The target was holo-[acyl-carrier-protein] synthase from Veillonella.

Target sequence: MKLGIDIIEIERIQKAIERNNAFIERVYTPTEVSYCKGKGKHQYESFAGLYAAKEAFLKALGTGMRYGSWQEIQIDHDELGAPYITISGVFKNIFEQAGYSDVQVSISHCQNIAMAQVILSK

Starting nanobody, numbered sequentially along the chain: QLQLVESGGGLVQAGGSMRLSCAASGSTSSGWAGWHRQAPGKQRELVAAINAVGARYDDSVKGRFTISRDNTKNTVYLQMNSLKVEDTAVYYCARENPEDPLPLYWGQGTQVTVSS

Predicted complex (target, then binder):
Amino acid sequence: MKLGIDIIEIERIQKAIERNNAFIERVYTPTEVSYCKGKGKHQYESFAGLYAAKEAFLKALGTGMRYGSWQEIQIDHDELGAPYITISGVFKNIFEQAGYSDVQVSISHCQNIAMAQVILSK
Amino acid sequence: QLQLVESGGGLVQAGGSMRLSCAASGSTSSGWAGWHRQAPGKQRELVAAINAVGARYDDSVKGRFTISRDNTKNTVYLQMNSLKVEDTAVYYCARENPEDPLPLYWGQGTQVTVSS
């Protein structure tokens, strides 16, 4: 079992998105963009939560962003709105070669901060 | 600290070709890199990007521009073919910081001028 956690200020994510168009293209999938923008005035909380989840996954995996890309770690939501992670590409290969079979994620935020925790299990 | 040095710009006739280079100093892993451009009086815009999955391009340059990288030289390239006068701009290289990927590192820019 491996654990990762990340905390990020929502304002940092908002400024990154507003400052240039490269941040969204670099970090988020089209599905994630649609999900976050669908939150309207609360979109930046969602963008920050997804960013924290991707960082928490990388910390749990232990690789950092060295081998793959951000979009290989997609945060989806079930019918009840609970987040789950879909892994593809290079990070899927590393995940499976390390012997992991399951990934769980939890995301929370308050007024100013988003947080995510990821657990990898065999 | 990551430092980026762009080179390869200059004056070229319409229809011509040019290759821009962005050499990075310091330790970097494979990751996101992008080329942006800023024409006079306009906002900086993303032209091409590359990551571990592949390359992506703005519609205005598809089929004419190619982004690539050489990890042994820690260098990212932009090959520009069939250049048009509207490609005239300052071209900037941007790359992820491996320690804090949220902000991008930017080069100083290199001028590309396409004459008719």

All structures and effects on binding described here were computed, not measured.

The first mutant carried S30Y in CDR1, and predicted affinity was essentially unchanged. The binder's Ser30 had only grazed target Met65 and Tyr67, whereas the tyrosine lay against Arg66 and Tyr67 in the same target loop. The added contact brought no clear benefit, so the starting design remained the reference, the design to beat.

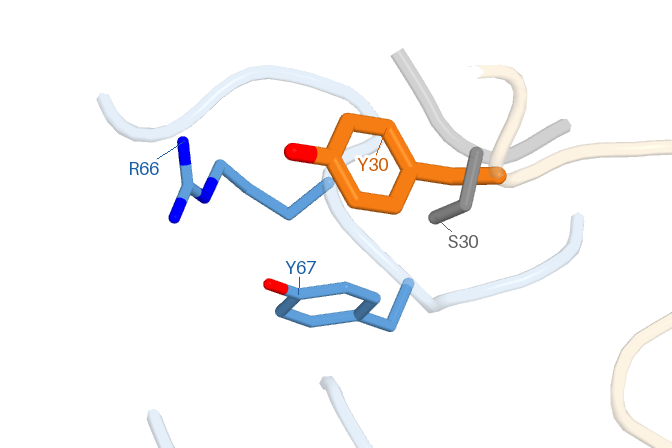
S30Y beside target Arg66 and Tyr67, with the old side chain in gray, the new one in orange and target residues in blue. Throughout, dashed lines are the polar contacts of just the one model drawn; only those that persist from model to model count as bonds in the text.

With A52S in CDR2 and L102F in CDR3, predicted affinity rose. Ser52 kept the alanine's contact with target Gly68 and added hydrogen bonds to Ser69 and Glu72. Leu102 had rested against target Arg12, Phe23 and Tyr51; the larger phenylalanine also reached Ile8, Ile13 and Ala16, though a backbone hydrogen bond to Arg26 was lost. Better filling of this largely hydrophobic pocket, the new hydroxyl, or both could explain the gain. This mutant became the reference.

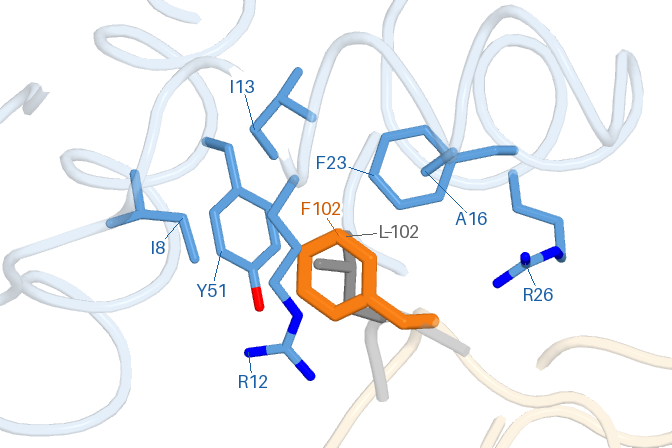
L102F among target Ile8, Arg12, Ile13, Ala16, Phe23, Arg26 and Tyr51.

S30Y was tried again on the new reference, and it raised predicted affinity. Where the serine had brushed target Tyr67 and Gly68, the ring again settled against Arg66 and Tyr67. Binder Glu96 regained packing against target Arg26 but lost its hydrogen bond to Trp70, and binder Ser29 lost a backbone bond to target Tyr67. The tyrosine's partners were the same as before, so its value apparently depended on the surrounding design. It was carried forward.

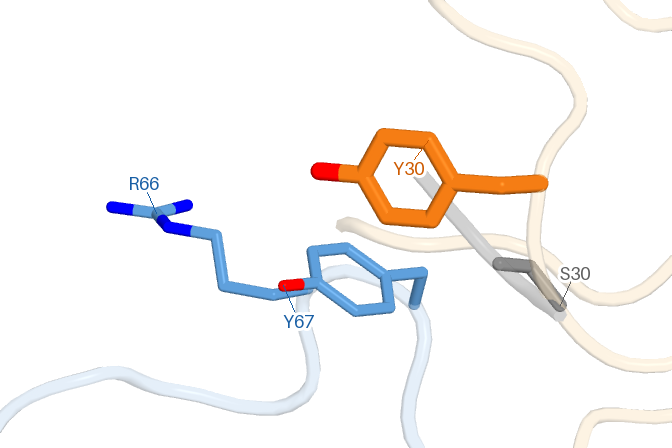
S30Y near target Arg66 and Tyr67, with the old binder laid onto the new pose.

With N51D in CDR2, predicted affinity fell. Binder Asn51 had touched target Ser69 and hydrogen-bonded to Gln71, while the aspartate bonded to Ser69 instead. Losing the amide's link to Gln71 may have been the cost in this setting. Asn51 was retained.

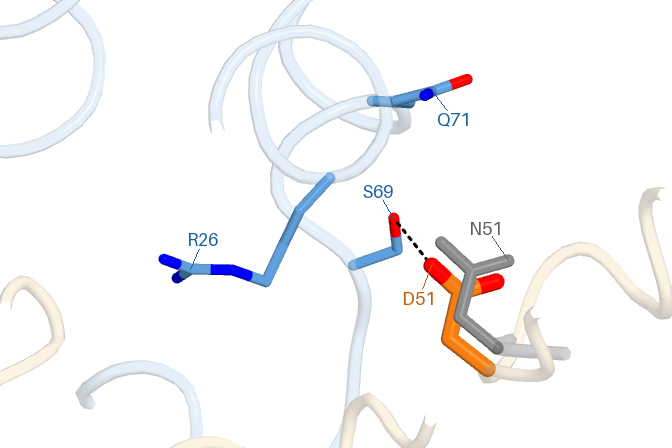
N51D with target Arg26, Ser69 and Gln71.

The CDR2 pair S52Y and V53Q lowered predicted affinity sharply, and the mutant could not be placed reliably on the target. In the reference, Ser52 hydrogen-bonded to target Ser69 and Glu72, while Val53 made only glancing contact. A tyrosine may have been too bulky for the serine's place beside target Gly68, although the glutamine's share was unknown.

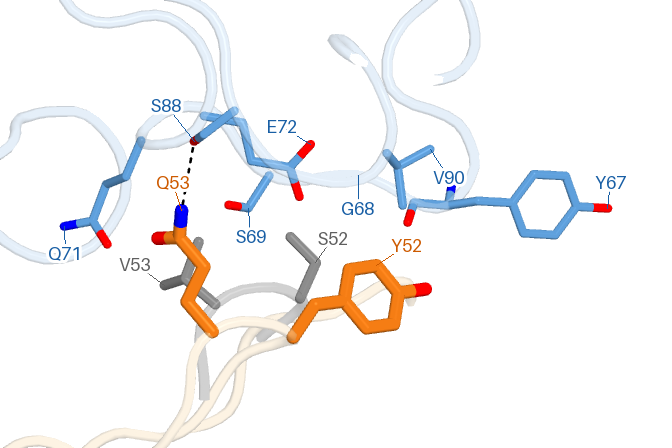
S52Y and V53Q with target Tyr67, Gly68, Ser69, Gln71 and Glu72.

Combining N51Y with F102Q also produced a large fall in predicted affinity. No dependable pose emerged, leaving only the old contacts to reason from. The substitutions removed the amide that bonded to target Gln71 and put a polar side chain in place of the ring that sat against target Ile13, Ala16 and Phe23. Either could have been damaging.

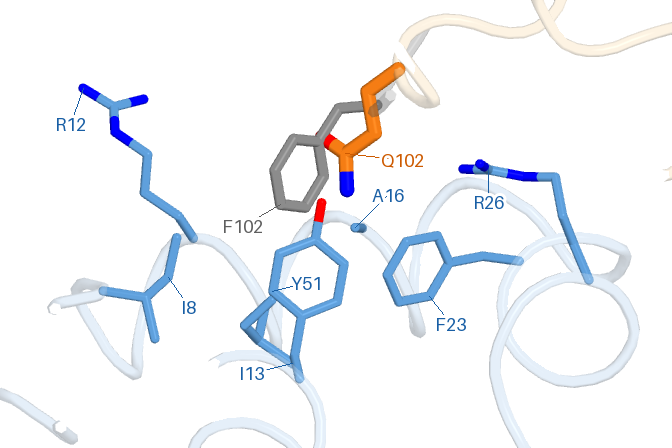
F102Q with target Ile8, Arg12, Ile13, Ala16, Phe23, Arg26 and Tyr51.

The next mutant, P98E in CDR3, had lower predicted affinity than the reference. Pro98 had no consistent contact with the target, and the glutamate merely skimmed target Arg66. The contacts did not explain the fall; the rigid proline may have helped shape the loop.

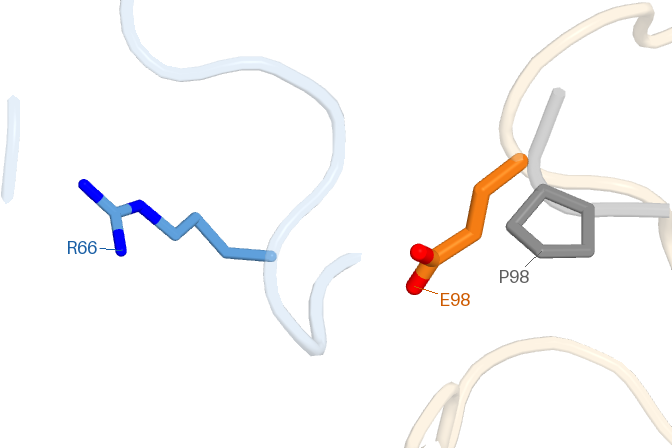
P98E near target Arg66.

When P101Q was introduced in CDR3, predicted affinity fell. The glutamine preserved the backbone hydrogen bond to target Arg26 and the contact with Trp70, and it added a hydrogen bond to Glu55, but it no longer lay against target Tyr51. The new polar bond seemingly did not make up for a compact, rigid ring beside aromatic side chains. Pro101 stayed.

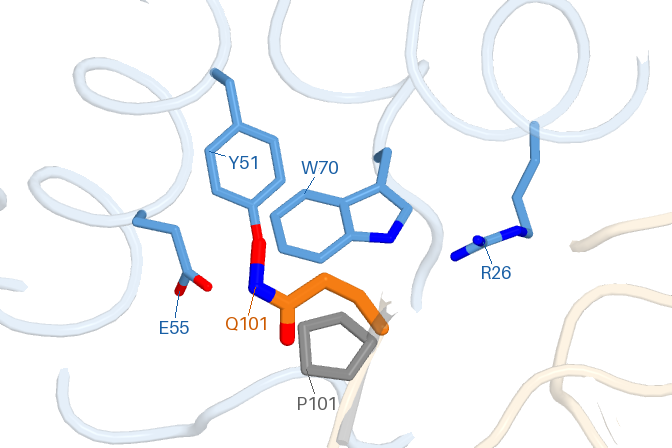
P101Q with target Arg26, Tyr51, Glu55 and Trp70.

Y30R together with F102L sent predicted affinity far below the reference. Arg30 only brushed target Tyr67 and Gly68, giving up the tyrosine's packing, and its charge may have been unwelcome near target Arg66. Leu102 recovered the backbone hydrogen bond to target Arg26 but lost touch with Ile13 and Ala16. Both sites thus lost packing, and their effects could not be separated.

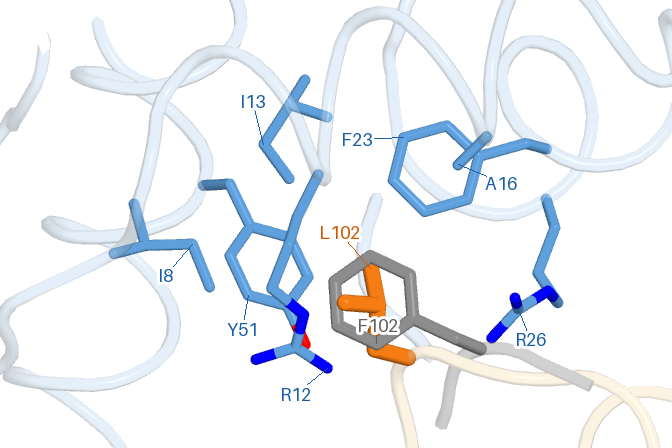
F102L among target Ile8, Arg12, Ile13, Ala16, Phe23, Arg26 and Tyr51.

Pairing Y30F with F102L likewise cut predicted affinity steeply. Phe30 still lay against target Tyr67 but no longer against Arg66, and Leu102 again fell short of target Ile13 and Ala16. The leucine shared by these two mutants suggested that an underfilled pocket was costly, although both also lacked Tyr30.

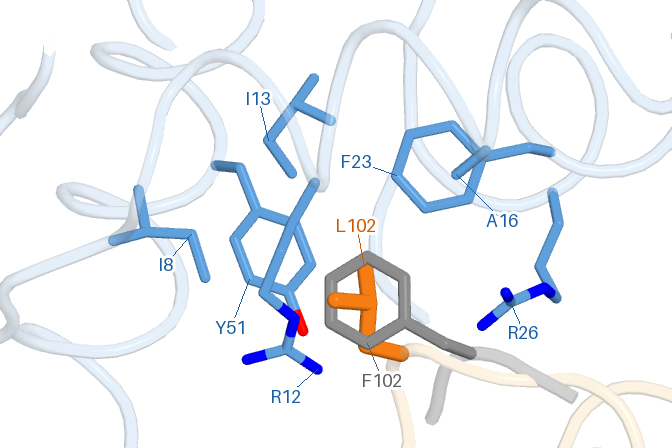
F102L shown with target residues including Arg12, Ile13, Ala16, Phe23 and Tyr51.

For W32Q in CDR1 with P101Y, predicted affinity fell a long way, and the modelling did not settle on a binding mode. Trp32 had covered Ala22 and Arg26 of the target and hydrogen-bonded to Glu25, a broad footprint that glutamine would struggle to match. A tyrosine at binder position 101 may also have crowded target Tyr51 and Trp70, where the proline had fitted.

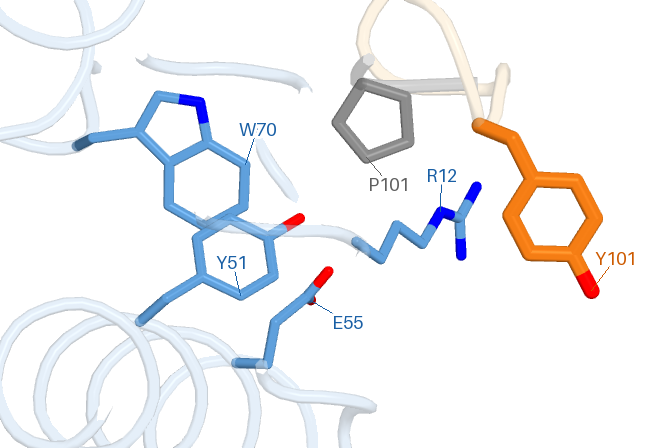
P101Y with target Arg12, Tyr51, Glu55 and Trp70, the mutant laid onto the reference pose.

The CDR3 substitutions E96V and F102W caused a large drop in predicted affinity and left the pose uncertain. Valine could not reproduce the salt bridge from Glu96 to target Arg26. Tryptophan, though aromatic, may have been too large for the pocket that held Phe102. Neither explanation was tested alone.

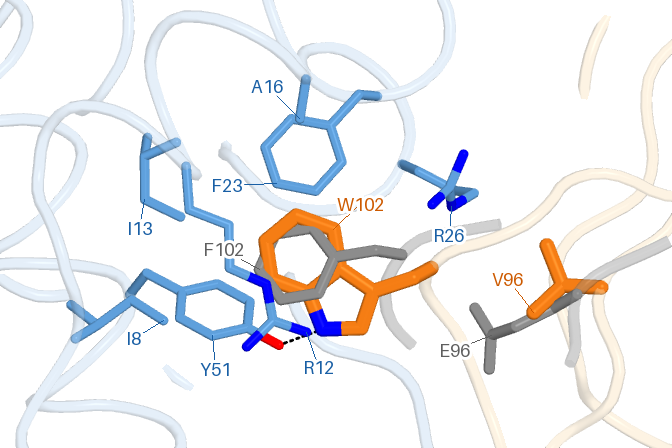
F102W and E96V with target Ile8, Arg12, Ile13, Ala16, Phe23, Arg26 and Tyr51.

A mutant bearing W32K and S52P had much lower predicted affinity and no well-defined position on the target. Lysine replaced the flat ring that had lain against target Ala22 and Arg26 with a flexible chain whose positive charge might repel that arginine. Proline removed the hydroxyl with which the binder's Ser52 could bond to target Ser69 and Glu72, and it may have distorted CDR2 as well. The loss could have come from either site.

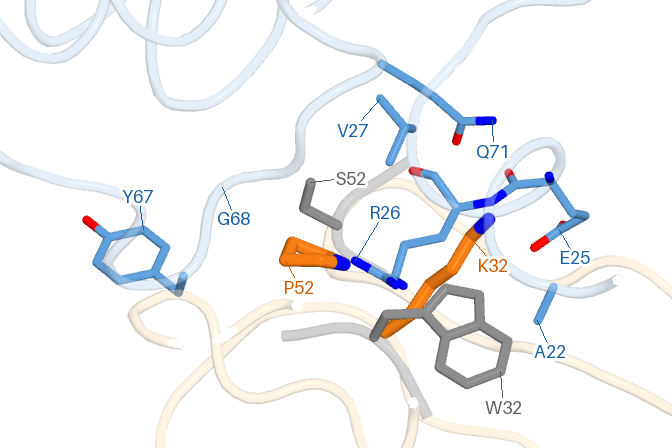
S52P and W32K with target Ala22, Glu25, Arg26, Tyr67, Gly68 and Gln71, the mutant laid onto the reference pose.

With E96R and F102D, predicted affinity again fell heavily, and no trustworthy complex was obtained. Judged from the reference, the first substitution set a positive charge opposite target Arg26. The second put a carboxylate at a mostly nonpolar site, where shedding its water would probably be expensive even with target Arg12 nearby.

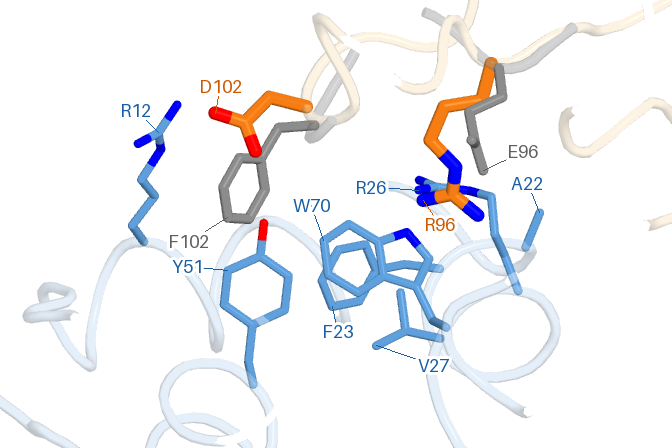
F102D and E96R with target Arg12, Phe23, Arg26, Tyr51 and Trp70, the mutant laid onto the reference pose.

Y30W combined with E96Q brought a steep fall in predicted affinity, and the binding mode was unresolved. Glutamine kept roughly the shape of Glu96 but lacked the charge for its salt bridge to target Arg26. Tryptophan may have fitted less well than Tyr30 against target Arg66 and Tyr67. Every replacement of the binder's Glu96 so far had fared badly, though always alongside another substitution.

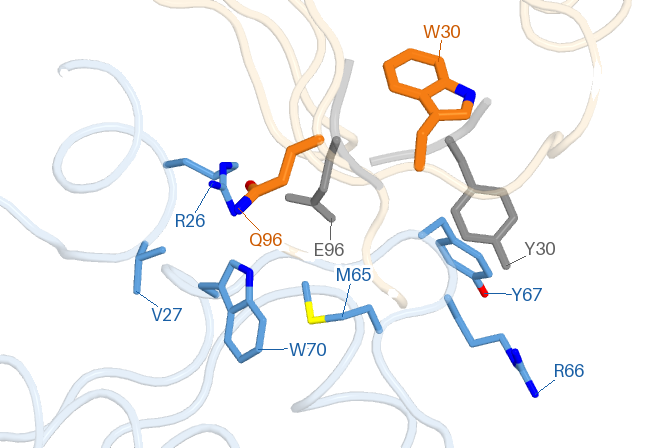
E96Q and Y30W with target Arg26, Met65, Arg66, Tyr67 and Trp70, the mutant laid onto the reference pose.

When P98E and P103E were made together in CDR3, predicted affinity rose. Neither proline had been in regular contact with the target, nor was Glu98, but Glu103 formed a salt bridge with target Arg19. The backbone of binder Phe102 gained hydrogen bonds to target Arg19 and Asn21, and binder Arg56 gained one to target Gln71. Meanwhile Glu96 lost its packing and salt bridge with target Arg26, so that bridge appeared dispensable here. Since P98E alone had been unfavorable, the gain probably came from P103E or from the two acting together. Both entered the reference.

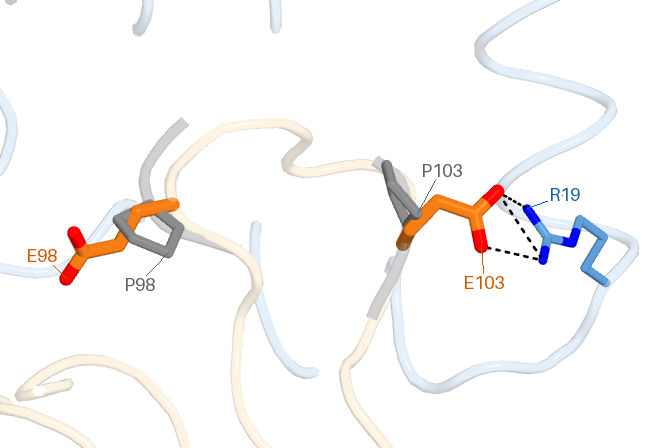
P103E and P98E with target Arg19.

The CDR2 pair N51D and V53A left predicted affinity about level. Asp51 again traded the hydrogen bond to target Gln71 for one to Ser69, and Ala53 hardly reached Gln71, against which the valine had rested. Elsewhere, binder Asp100 gained a salt bridge to target Arg12 and Phe102 reached target Ile8, while the hydrogen bonds from binder Arg56 to target Gln71 and from Phe102 to target Asn21 were among the losses. These shifts may have balanced out, though the contacts did not establish why aspartate was tolerated this time. The reference was kept.

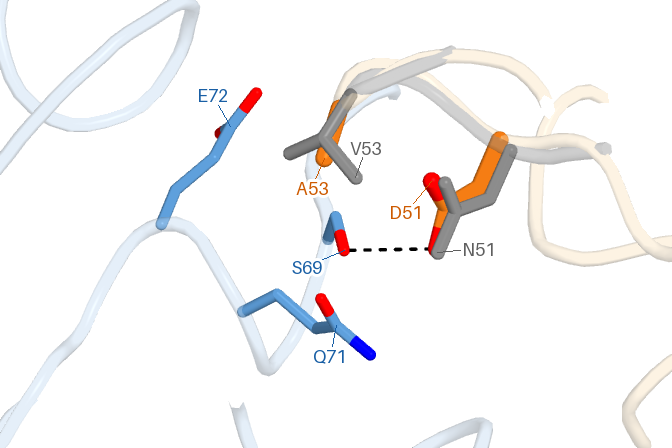
N51D and V53A with target Ser69, Gln71 and Glu72.

The best design overall carried S30Y, A52S, P98E, L102F and P103E. Its predicted affinity was far above that of the starting nanobody, and its interface was modelled with confidence.

Final sequence: QLQLVESGGGLVQAGGSMRLSCAASGSTSYGWAGWHRQAPGKQRELVAAINSVGARYDDSVKGRFTISRDNTKNTVYLQMNSLKVEDTAVYYCARENEEDPFELYWGQGTQVTVSS

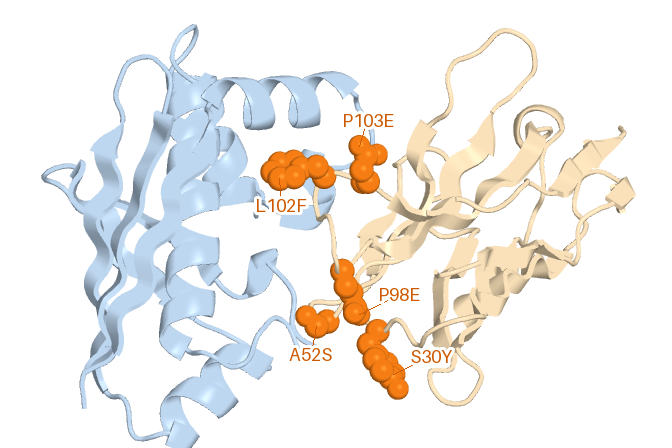
The whole final complex, with the target in pale blue, the binder in pale orange and the side chains that differ from the start as orange spheres.

The predictions favored a binder whose CDR3 placed phenylalanine at position 102, in the pocket formed by target Arg12, Ile13, Ala16, Phe23 and Tyr51. On either side of it they preferred a compact proline at 101, against target Trp70, and a glutamate at 103, paired with target Arg19. In CDR1 they favored tyrosine at 30, against target Tyr67, and tryptophan at 32, across target Ala22, Glu25 and Arg26. In CDR2 they suited small polar side chains, with Asn51 and Ser52 bonding to target Ser69, Gln71 and Glu72, while the unvaried Arg56 supplied a salt bridge to target Glu25.

The predictions argued against leucine, tryptophan, glutamine or aspartate at binder position 102, larger side chains at 101, tyrosine or proline at 52, and replacing Tyr30, Trp32 or Glu96. Most of these warnings came from paired substitutions, so the blame on any one position remained an inference. N51D and P98E were unfavorable alone but tolerated with a partner, and S30Y helped only after other changes, so the predicted worth of a side chain against this target depended on the design around it.